# Designing a Binder for CENP-V/GFA: Notes on the Interface

The target is the CENP-V/GFA domain-containing protein from Geminigeraceae.

Target sequence: MSSYSCICGKVKVEYSGNPMFVAYCHCVECRKTCAAPYFHGSGFPKDNVKIVNGESTGSFAAKQMPRHFCKDCGTYVYGNAGEFYVLPCGLMDKPPAAQFHIWTSEKAIPVLPEDGLPRFEQGPK

Parent sequence of the binder at the outset: GLNVNTENPRADAAAIMLMLIGDMSSEDRRELYRLNAEVQRTGSREAFRAFLRVAEAIDAKIRRAQQ

In silico complex, binder last:
């Protein structure tokens, strides 16, 4: 069992098992959600995730998925993608390595790193 | 058919999971997740072949249901 918390410690996310996927996402929504040039995220089945003090989150609908933040400190703590949660790897002590880049058509950085990872202009097809 | 082949078993299996997850039944999702977990643990071509065989059957089922 691994876990992370928001900046103020009120919201904690516990997770277990292997991620279904780990991606660098370059879409505009992820970039705005995190105020970052791209997002390192991982998908976990909902059964593998427990949201502790989830009543302390606010959320808002976004085009891709509802996104949940701590109401007190603003930390983005997870996205609810229906069948799975998207967990921000930047909050993890031991983030899993990304396996591919998605939404590179919306990238903010002019040249992607030469990391050998597959690149998808949107999602995998 | 599934059109991801980077010769990286871990990345290929993860990409296929992302492609199919919204359309699978709960039972199929659990089975494919288990096979994906073995690919992620080992990185082996044998684990990926087993995963891919099941993923292709699931994909074909999904495509038939959409016709």
């Amino acid at each position: 069992m691994s876990s992370y918390s928001c900046i103020c410690g009120k919201v904690k996310v516990e997770y277990s098992g292997n991620p279904m996927f780990v991606a660098y996402c370059h879409c505009v929504e992820c970039r705005k959600t995190c105020a970052a040039p791209y997002f390192h995220g991982s998908g976990f089945p909902k059964d593998n995730v427990k949201i502790v003090n989830g009543e302390s989150t606010g959320s808002f609908a976004a085009k891709q998925m509802p996104r949940h933040f701590c109401k007190d400190c603003g930390t983005y703590v997870y996205g609810n993608a229906g069948e799975f949660y998207v967990l921000p790897c930047g909050l993890m002590d031991k983030p899993p390595a990304a396996q591919f880049h998605i939404w590179t058509s919306e990238k903010a950085i002019p040249v992607l790193p030469e990391d050998g990872l597959p690149r998808f202009e949107q999602g995998p097809k | 058919g599934l059109n991801v082949n980077t010769e990286n078993p871990r990345a290929d299996a993860a990409a296929i999971m992302l492609m199919l997850i919204g359309d699978m039944s709960s039972e199929d999702r659990r089975e494919l997740y288990r096979l994906n977990a073995e690919v992620q643990r080992t990185g082996s071509r044998e684990a990926f072949r087993a995963f891919l065989r099941v993923a292709e059957a699931i994909d074909a089922k999904i495509r038939r249901a959409q016709q």

Every structure and every effect on binding described here is computed by a structure prediction model; none has been measured in a laboratory.

## M19->Q

The first variant carries one mutation, M19->Q, in the binder's helix 1. In the parent sequence, M19 lies against P124 and K125, two loop residues of the target. Glutamine is about as long as methionine but ends in a polar amide.

Under M19->Q, the interface with the target is predicted to become stronger. Q19 keeps both contacts, and its side chain adds a hydrogen bond to the backbone of K125. A likely reason is that this edge of the site offers polar backbone that methionine cannot use. The mutation is carried forward, so the parent sequence now has Q19.

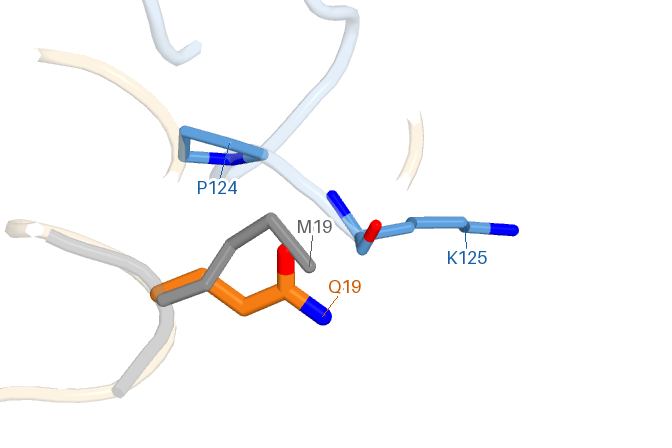
Close-up of M19->Q with target residues P124 and K125; the old side chain is gray, the new one orange and the target blue. Each close-up shows one of several predicted models, with close polar atoms joined by dashes; a bond that most other predictions lack is treated as absent in the text.

## M17->F

M17 sits two residues earlier in helix 1, where it rests on M20, a strand residue of the target. The mutation M17->F replaces a flexible, greasy side chain with a rigid aromatic ring.

The binder with M17->F is predicted to underperform the parent sequence. F17 still touches M20, so the contacts do not explain the loss. The ring may simply fit less easily than the flexible methionine, but that is a guess. The parent sequence stays as it was.

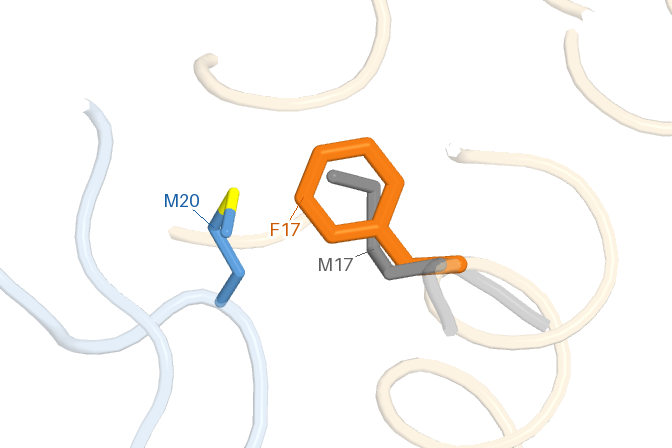
Close-up of M17->F with target residue M20.

## R10->N / A15->D / L18->R

Three mutations in helix 1 arrive together. R10 only grazes the target's Q99. A15 packs against F100, F120 and P124, while L18 covers F21, F100, I102 and P124. These two are therefore in a largely hydrophobic part of the site, and the variant gives one a negative charge and the other a positive charge.

Evaluated together, R10->N / A15->D / L18->R give a binder predicted to bind far more weakly than the parent sequence. The model no longer places the binder reliably, so no new contacts can be read. Charges set against greasy target residues are a plausible cause, though the three mutations cannot be separated. The parent sequence is unchanged.

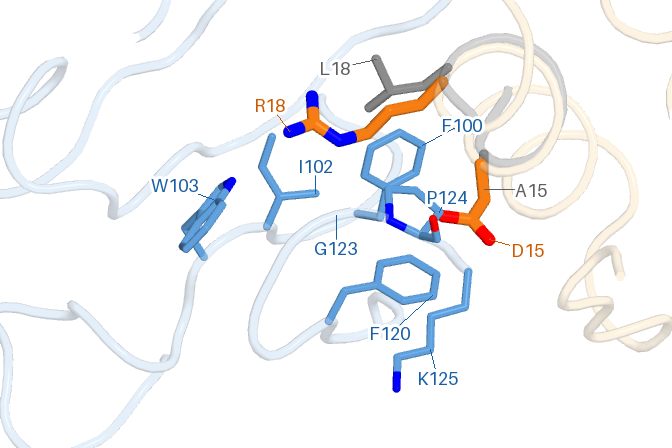
Close-up of L18->R and A15->D, with the variant laid onto the earlier design's pose, and target residues F100, I102, W103, F120, G123, P124 and K125.

## R29->Y / Y33->N / Q40->T

This variant changes three positions in helix 2. R29 lies along the target's E83. Y33 packs on M20 and P45, and its side chain hydrogen-bonds to N48 and to the backbone of N18. Q40 hydrogen-bonds to Q99.

Under R29->Y / Y33->N / Q40->T, the interface with the target is predicted to become much weaker. Y29 gains contacts with M20 and P45 while keeping E83, but N33 retains only M20, and T40 touches N18 in place of its bond to Q99. The lost hydrogen bonds probably matter more than the added aromatic contact, although the bundle does not show which mutation costs most. None is kept.

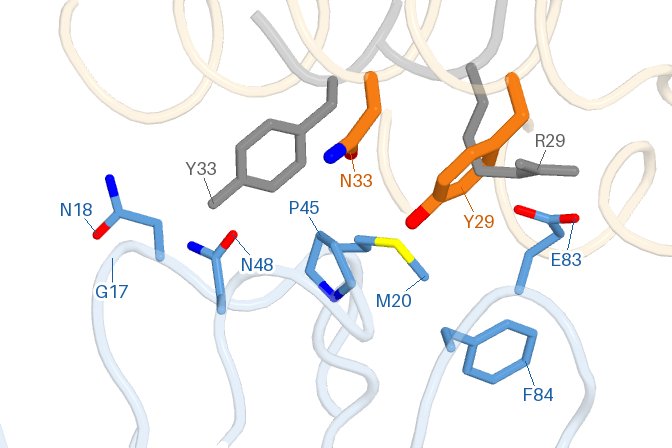
Close-up of Y33->N and R29->Y with target residues G17, N18, M20, P45, N48, E83 and F84.

## A15->I

Here A15 changes alone. The parent alanine touches F100, F120 and P124, and A15->I offers a larger, still hydrophobic side chain to the same surroundings.

The binder with A15->I is predicted to match the parent sequence. I15 holds all three contacts and reaches P118 as well. The added bulk is evidently tolerated in the model, presumably because the neighbors are hydrophobic, but the extra contact brings no clear gain by itself. The parent sequence keeps A15.

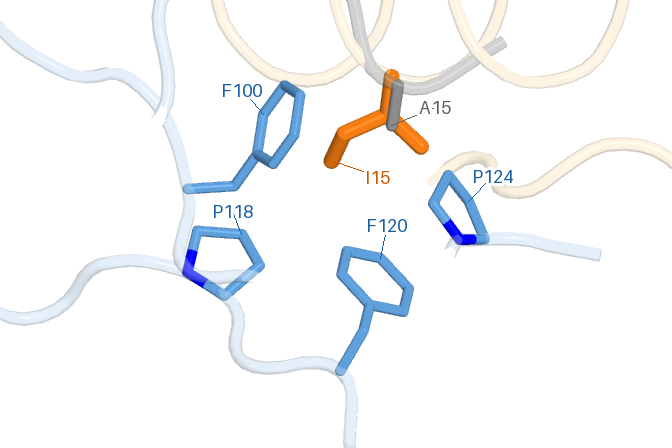
Close-up of A15->I with target residues F100, P118, F120 and P124.

## Y33->F

Y33->F removes a single hydroxyl group from helix 2. In the parent sequence, Y33 packs on M20 and P45 and makes side-chain hydrogen bonds to N48 and to the backbone of N18.

Evaluated alone, Y33->F gives a binder predicted to bind about as strongly as the parent sequence. Both hydrogen bonds disappear, as they must without the hydroxyl, while F33 stays on M20 and P45 and also touches E83. Elsewhere, A14 gains F100, A15 loses F120 and M17 loses M20. The aromatic ring may supply much of what this position contributes. The mutation is not carried forward.

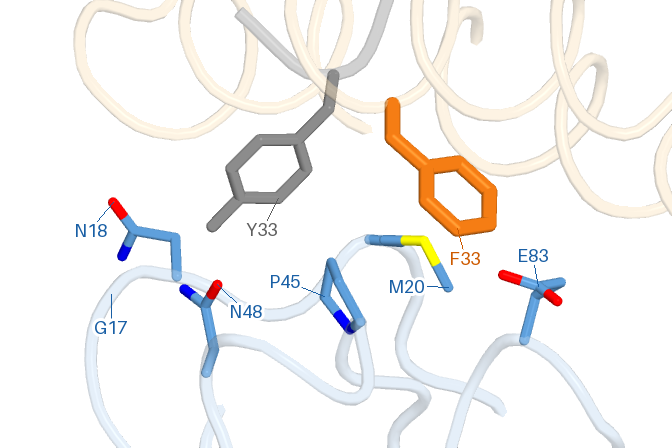
Close-up of Y33->F with target residues G17, N18, M20, P45, N48 and E83.

## T6->V / A15->I / L18->R

T6, in the loop before helix 1, packs on the target's P118. It changes here together with A15, which touches F100, F120 and P124, and L18, which touches F21, F100, I102 and P124.

Under T6->V / A15->I / L18->R, the interface with the target is predicted to become weaker. V6 has no steady contact, I15 adds P118, and R18 keeps F21, F100 and P124 but loses I102. Since A15->I alone is roughly neutral, the cost more likely comes from T6->V, L18->R or both. A charged arginine is an awkward match for this hydrophobic patch. The parent sequence stands.

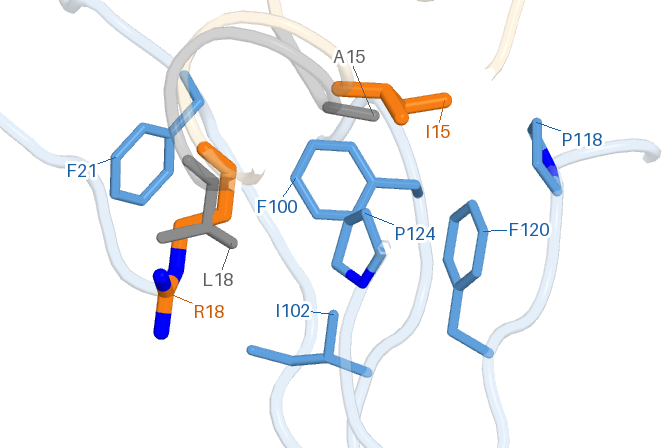
Close-up of A15->I and L18->R with target residues F21, F100, I102, P118, F120 and P124.

## A14->L

A14 faces the target from helix 1 and packs on F21, a strand residue. A14->L keeps the position hydrophobic but makes the side chain considerably larger.

The binder with A14->L is predicted to underperform the parent sequence by a wide margin. Its placement on the target becomes unreliable, so L14 cannot be assigned contacts. Crowding is the simplest inference: leucine suits greasy surroundings, but it needs more room than alanine. A14 stays.

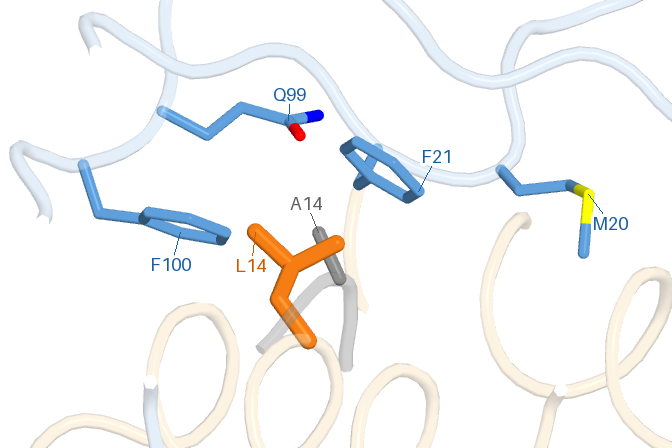
Close-up of A14->L with target residues M20, F21, Q99 and F100.

## A11->Y

A11 lies one helical turn before A15 and packs on the target's Q99. A11->Y puts a large aromatic side chain there.

Evaluated alone, A11->Y gives a binder predicted to bind about as strongly as the parent sequence. Y11 keeps Q99 and adds L117 and P118, while Y33, on the other helix, loses its hydrogen bond to N48. The gain and the loss may roughly offset each other. This position seems to have space for a large side chain, but the mutation is not carried forward.

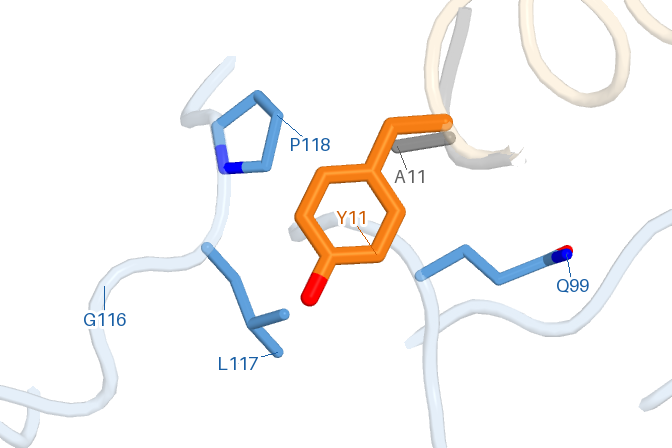
Close-up of A11->Y with target residues Q99, G116, L117 and P118.

## G1->E / R10->S / A14->M

G1, in the opening loop, comes only marginally near the target's K125, and R10 has a similarly slight contact with Q99. A14 packs properly, on F21. All three change here, with A14 receiving a long, flexible, hydrophobic side chain.

Under G1->E / R10->S / A14->M, the interface with the target is predicted to become much weaker. The binder has no dependable placement, so the new contacts are unknown. Methionine's size at position 14 is a reasonable suspect given the result for A14->L, but this variant does not isolate it. The parent sequence is retained.

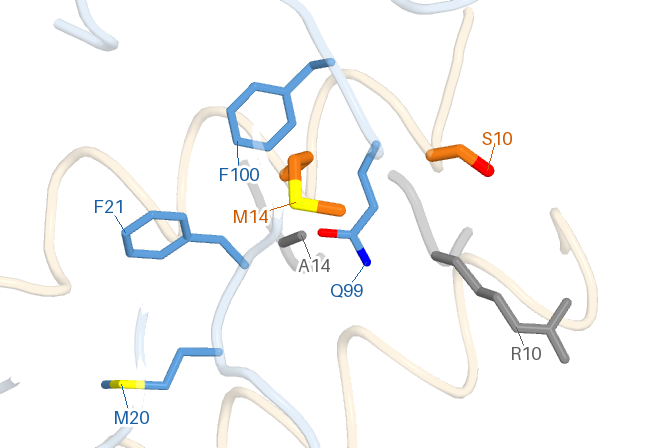
Close-up of A14->M and R10->S with target residues M20, F21, Q99 and F100.

## N3->F / A11->V / A14->K

N3 sits in the opening loop, at the margin of K125. A11 packs on Q99, and A14 packs on F21. The variant gives the first two hydrophobic side chains and gives A14 a long, positively charged one.

The binder with N3->F / A11->V / A14->K is predicted to fall far short of the parent sequence. Again the model finds no trustworthy placement. Lysine at position 14 brings both bulk and charge next to F21, a likely problem, but the other two mutations may contribute. Nothing is carried forward.

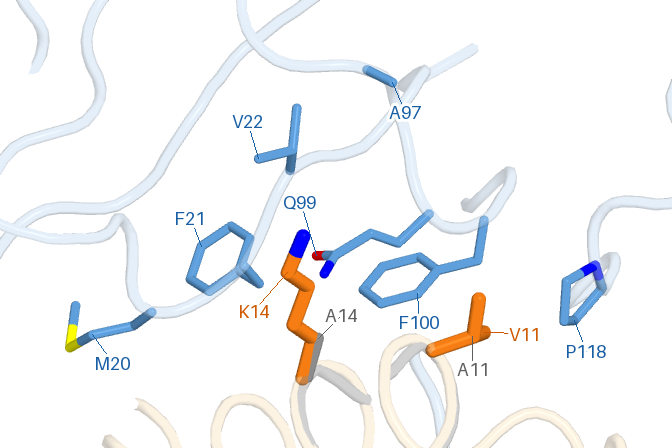
Close-up of A14->K and A11->V, with the variant laid onto the earlier design's pose, and target residues M20, F21, V22, A97, Q99, F100 and P118.

## A14->E

Now A14 changes alone to a negatively charged residue. The alanine it replaces packs on F21.

Evaluated alone, A14->E gives a binder predicted to bind far more weakly than the parent sequence. The placement is again uncertain, leaving no contacts to interpret. Glutamate is both larger than alanine and charged, and either property could be at fault beside an aromatic residue. The parent sequence keeps A14.

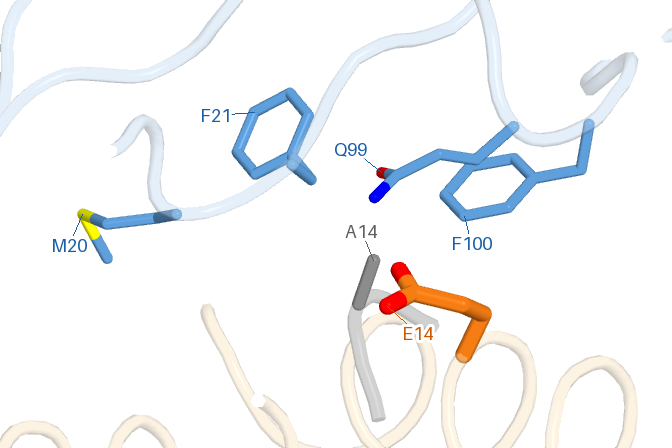
Close-up of A14->E with target residues M20, F21, Q99 and F100.

## Q40->A

Q40, in helix 2, hydrogen-bonds to the target's Q99. Q40->A trims the side chain to a methyl group and removes its amide.

Under Q40->A, the interface with the target is predicted to become much weaker. The binder's placement is no longer reliable. Because this is the only mutation, the loss belongs to position 40, and the missing hydrogen bond is the likeliest reason: alanine has no polar side-chain group to offer Q99. Q40 remains.

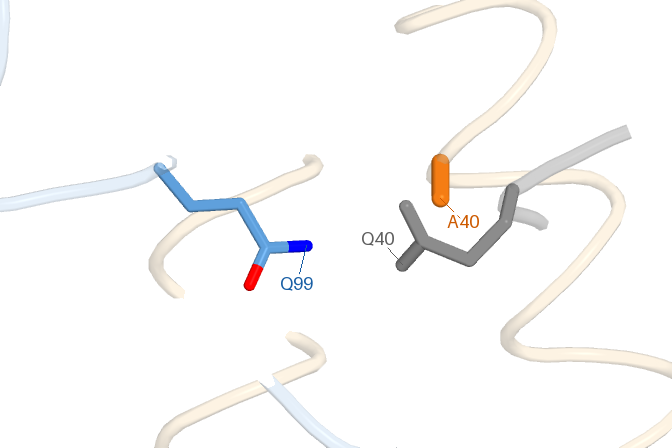
Close-up of Q40->A with target residue Q99.

## L2->V / R10->Y / L18->V

L2 and R10 make only marginal contacts, with K125 and Q99 respectively. L18 is much more engaged, packing on F21, F100, I102 and P124. The variant shortens both leucines to valine and makes R10 aromatic.

The binder with L2->V / R10->Y / L18->V is predicted to do far worse than the parent sequence. No confident arrangement emerges. Valine at position 18 stays hydrophobic but is smaller, so it may fill the patch less well; the bundle leaves that unproven. The parent sequence does not change.

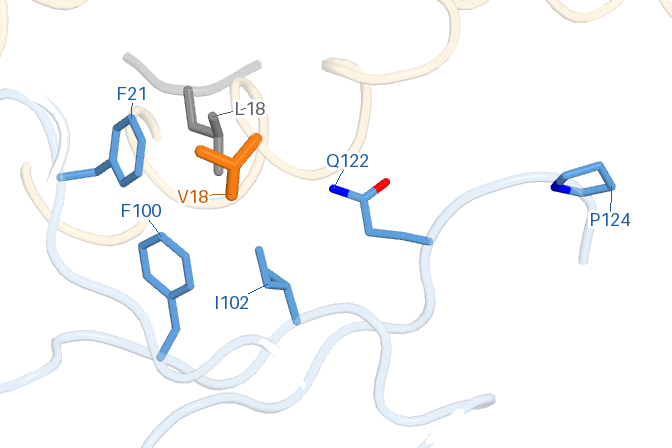
Close-up of L18->V with target residues F21, F100, I102, Q122 and P124.

## A14->G

A14->G removes the methyl group that packs on the target's F21, leaving no side chain at this position of helix 1.

Evaluated alone, A14->G gives a binder predicted to bind about as strongly as the parent sequence. G14 lies only lightly against M20, F21, Q99 and F100, and Y33 loses its hydrogen bonds to N48 and to the backbone of N18. That the prediction holds up suggests that little bulk is needed at position 14. The parent sequence still keeps alanine.

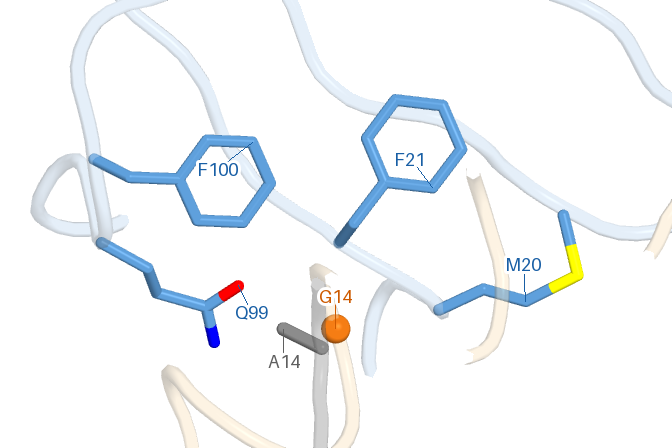
Close-up of A14->G with target residues M20, F21, Q99 and F100.

## L2->D

L2 belongs to the opening loop and has only a faint contact with the target's K125. L2->D swaps its greasy side chain for a negatively charged one.

Under L2->D, the interface with the target is predicted to become neither stronger nor weaker. D2 makes no steady contact, even though K125 carries the opposite charge. The position probably lies too far toward the edge of the interface to matter much. The mutation is not adopted.

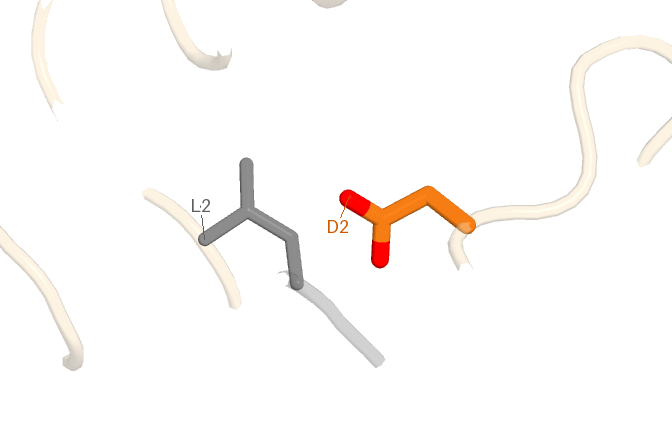
Close-up of L2->D, with the old binder laid onto the new pose; no target residue is close enough to be drawn.

## L18->M / Y33->E / Q40->F

L18 packs on F21, F100, I102 and P124. Y33 packs on M20 and P45 and hydrogen-bonds to N48 and the N18 backbone, and Q40 hydrogen-bonds to Q99. All three change at once.

The binder with L18->M / Y33->E / Q40->F is predicted to underperform the parent sequence badly. M18 preserves every contact of L18. E33 still touches M20 and P45 but loses both hydrogen bonds, and F40 packs on N18 and P19 without bonding to Q99. A15 also loses F120, and R29 loses E83. The likeliest weakness is in helix 2, where polar partners go unmet. The parent sequence holds.

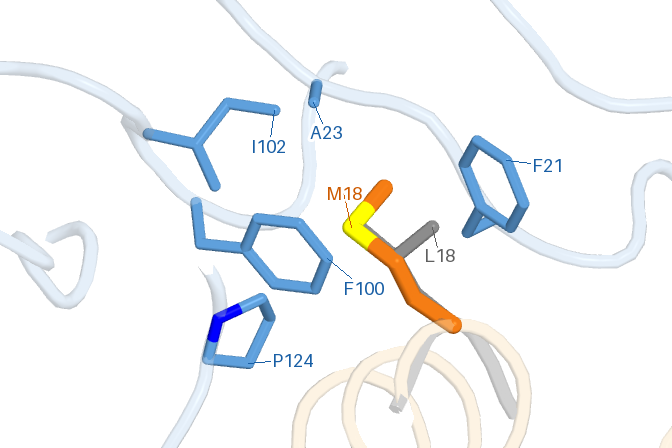
Close-up of L18->M with target residues F21, A23, F100, I102 and P124.

## A11->T / A14->G / A15->I

Three alanines along helix 1 change together. A11 packs on Q99, A14 on F21, and A15 on F100, F120 and P124.

Evaluated together, A11->T / A14->G / A15->I give a binder predicted to bind more strongly than the parent sequence. T11 touches P118 as well as Q99, I15 also reaches P118, and G14 makes only light contact. The backbone of R10 gains a hydrogen bond to Q99. Y33 exchanges its bonds to N18 and N48 for one to the backbone of E83. Since A14->G and A15->I are each roughly neutral alone, the gain may depend on the combination or on A11->T, which has no test of its own. All three mutations are carried forward.

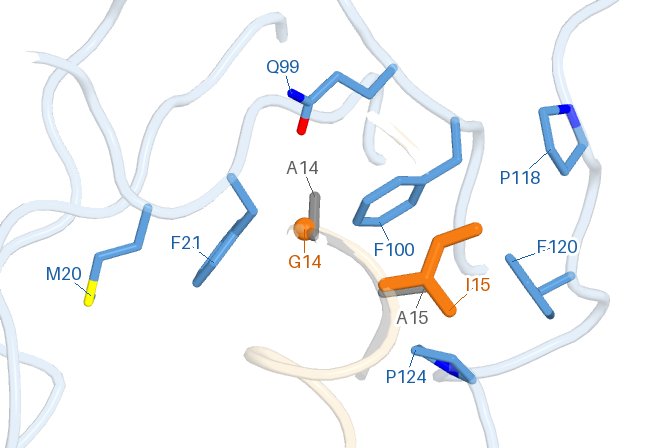
Close-up of A15->I and A14->G with target residues M20, F21, Q99, F100, P118, F120 and P124.

## The overall best design

This last variant is the overall best. It combines M19->Q with A11->T / A14->G / A15->I and is predicted to bind far more strongly than the starting design.

Final binder sequence: GLNVNTENPRTDAGIIMLQLIGDMSSEDRRELYRLNAEVQRTGSREAFRAFLRVAEAIDAKIRRAQQ

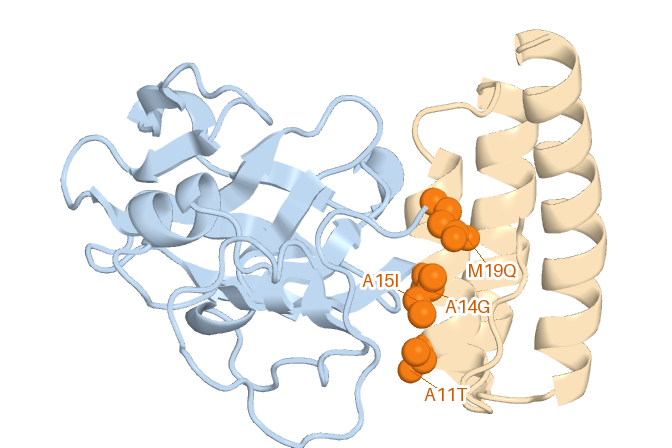
The whole final complex, with the target pale blue, the binder pale orange and the side chains that differ from the start shown as orange spheres.

## What this target wants from a binder

The predictions favor a helix 1 that is hydrophobic at its center and polar at its edge. Position 18 sits on F21, F100 and P124, and leucine is the safest choice there: every variant that replaces it does worse, though always alongside other mutations. Position 15 accepts alanine or isoleucine against F100, F120 and P124; aspartate appears only in a failed bundle. At position 17, methionine is favored over phenylalanine. At position 19, glutamine is favored over methionine, probably for its bond to the K125 backbone.

Position 14 calls for something very small. Alanine and glycine work in the model, leucine and glutamate each fail alone, and methionine and lysine appear only in bundles that fail. Position 11 is roomier: tyrosine is neutral, and threonine belongs to the best combination.

In helix 2, the predictions favor glutamine at position 40, facing Q99, since its loss alone is costly. Position 33 favors an aromatic side chain. Tyrosine can add hydrogen bonds, but phenylalanine does about as well, while asparagine and glutamate occur only in variants that fare much worse.

The opening loop offers less to work with. L2->D changes little, and T6, which touches P118, has been replaced only within a weaker bundle. Above all, the predictions advise against bulk at position 14, against losing the amide at position 40 and, with less certainty, against placing charge in the hydrophobic patch around F100.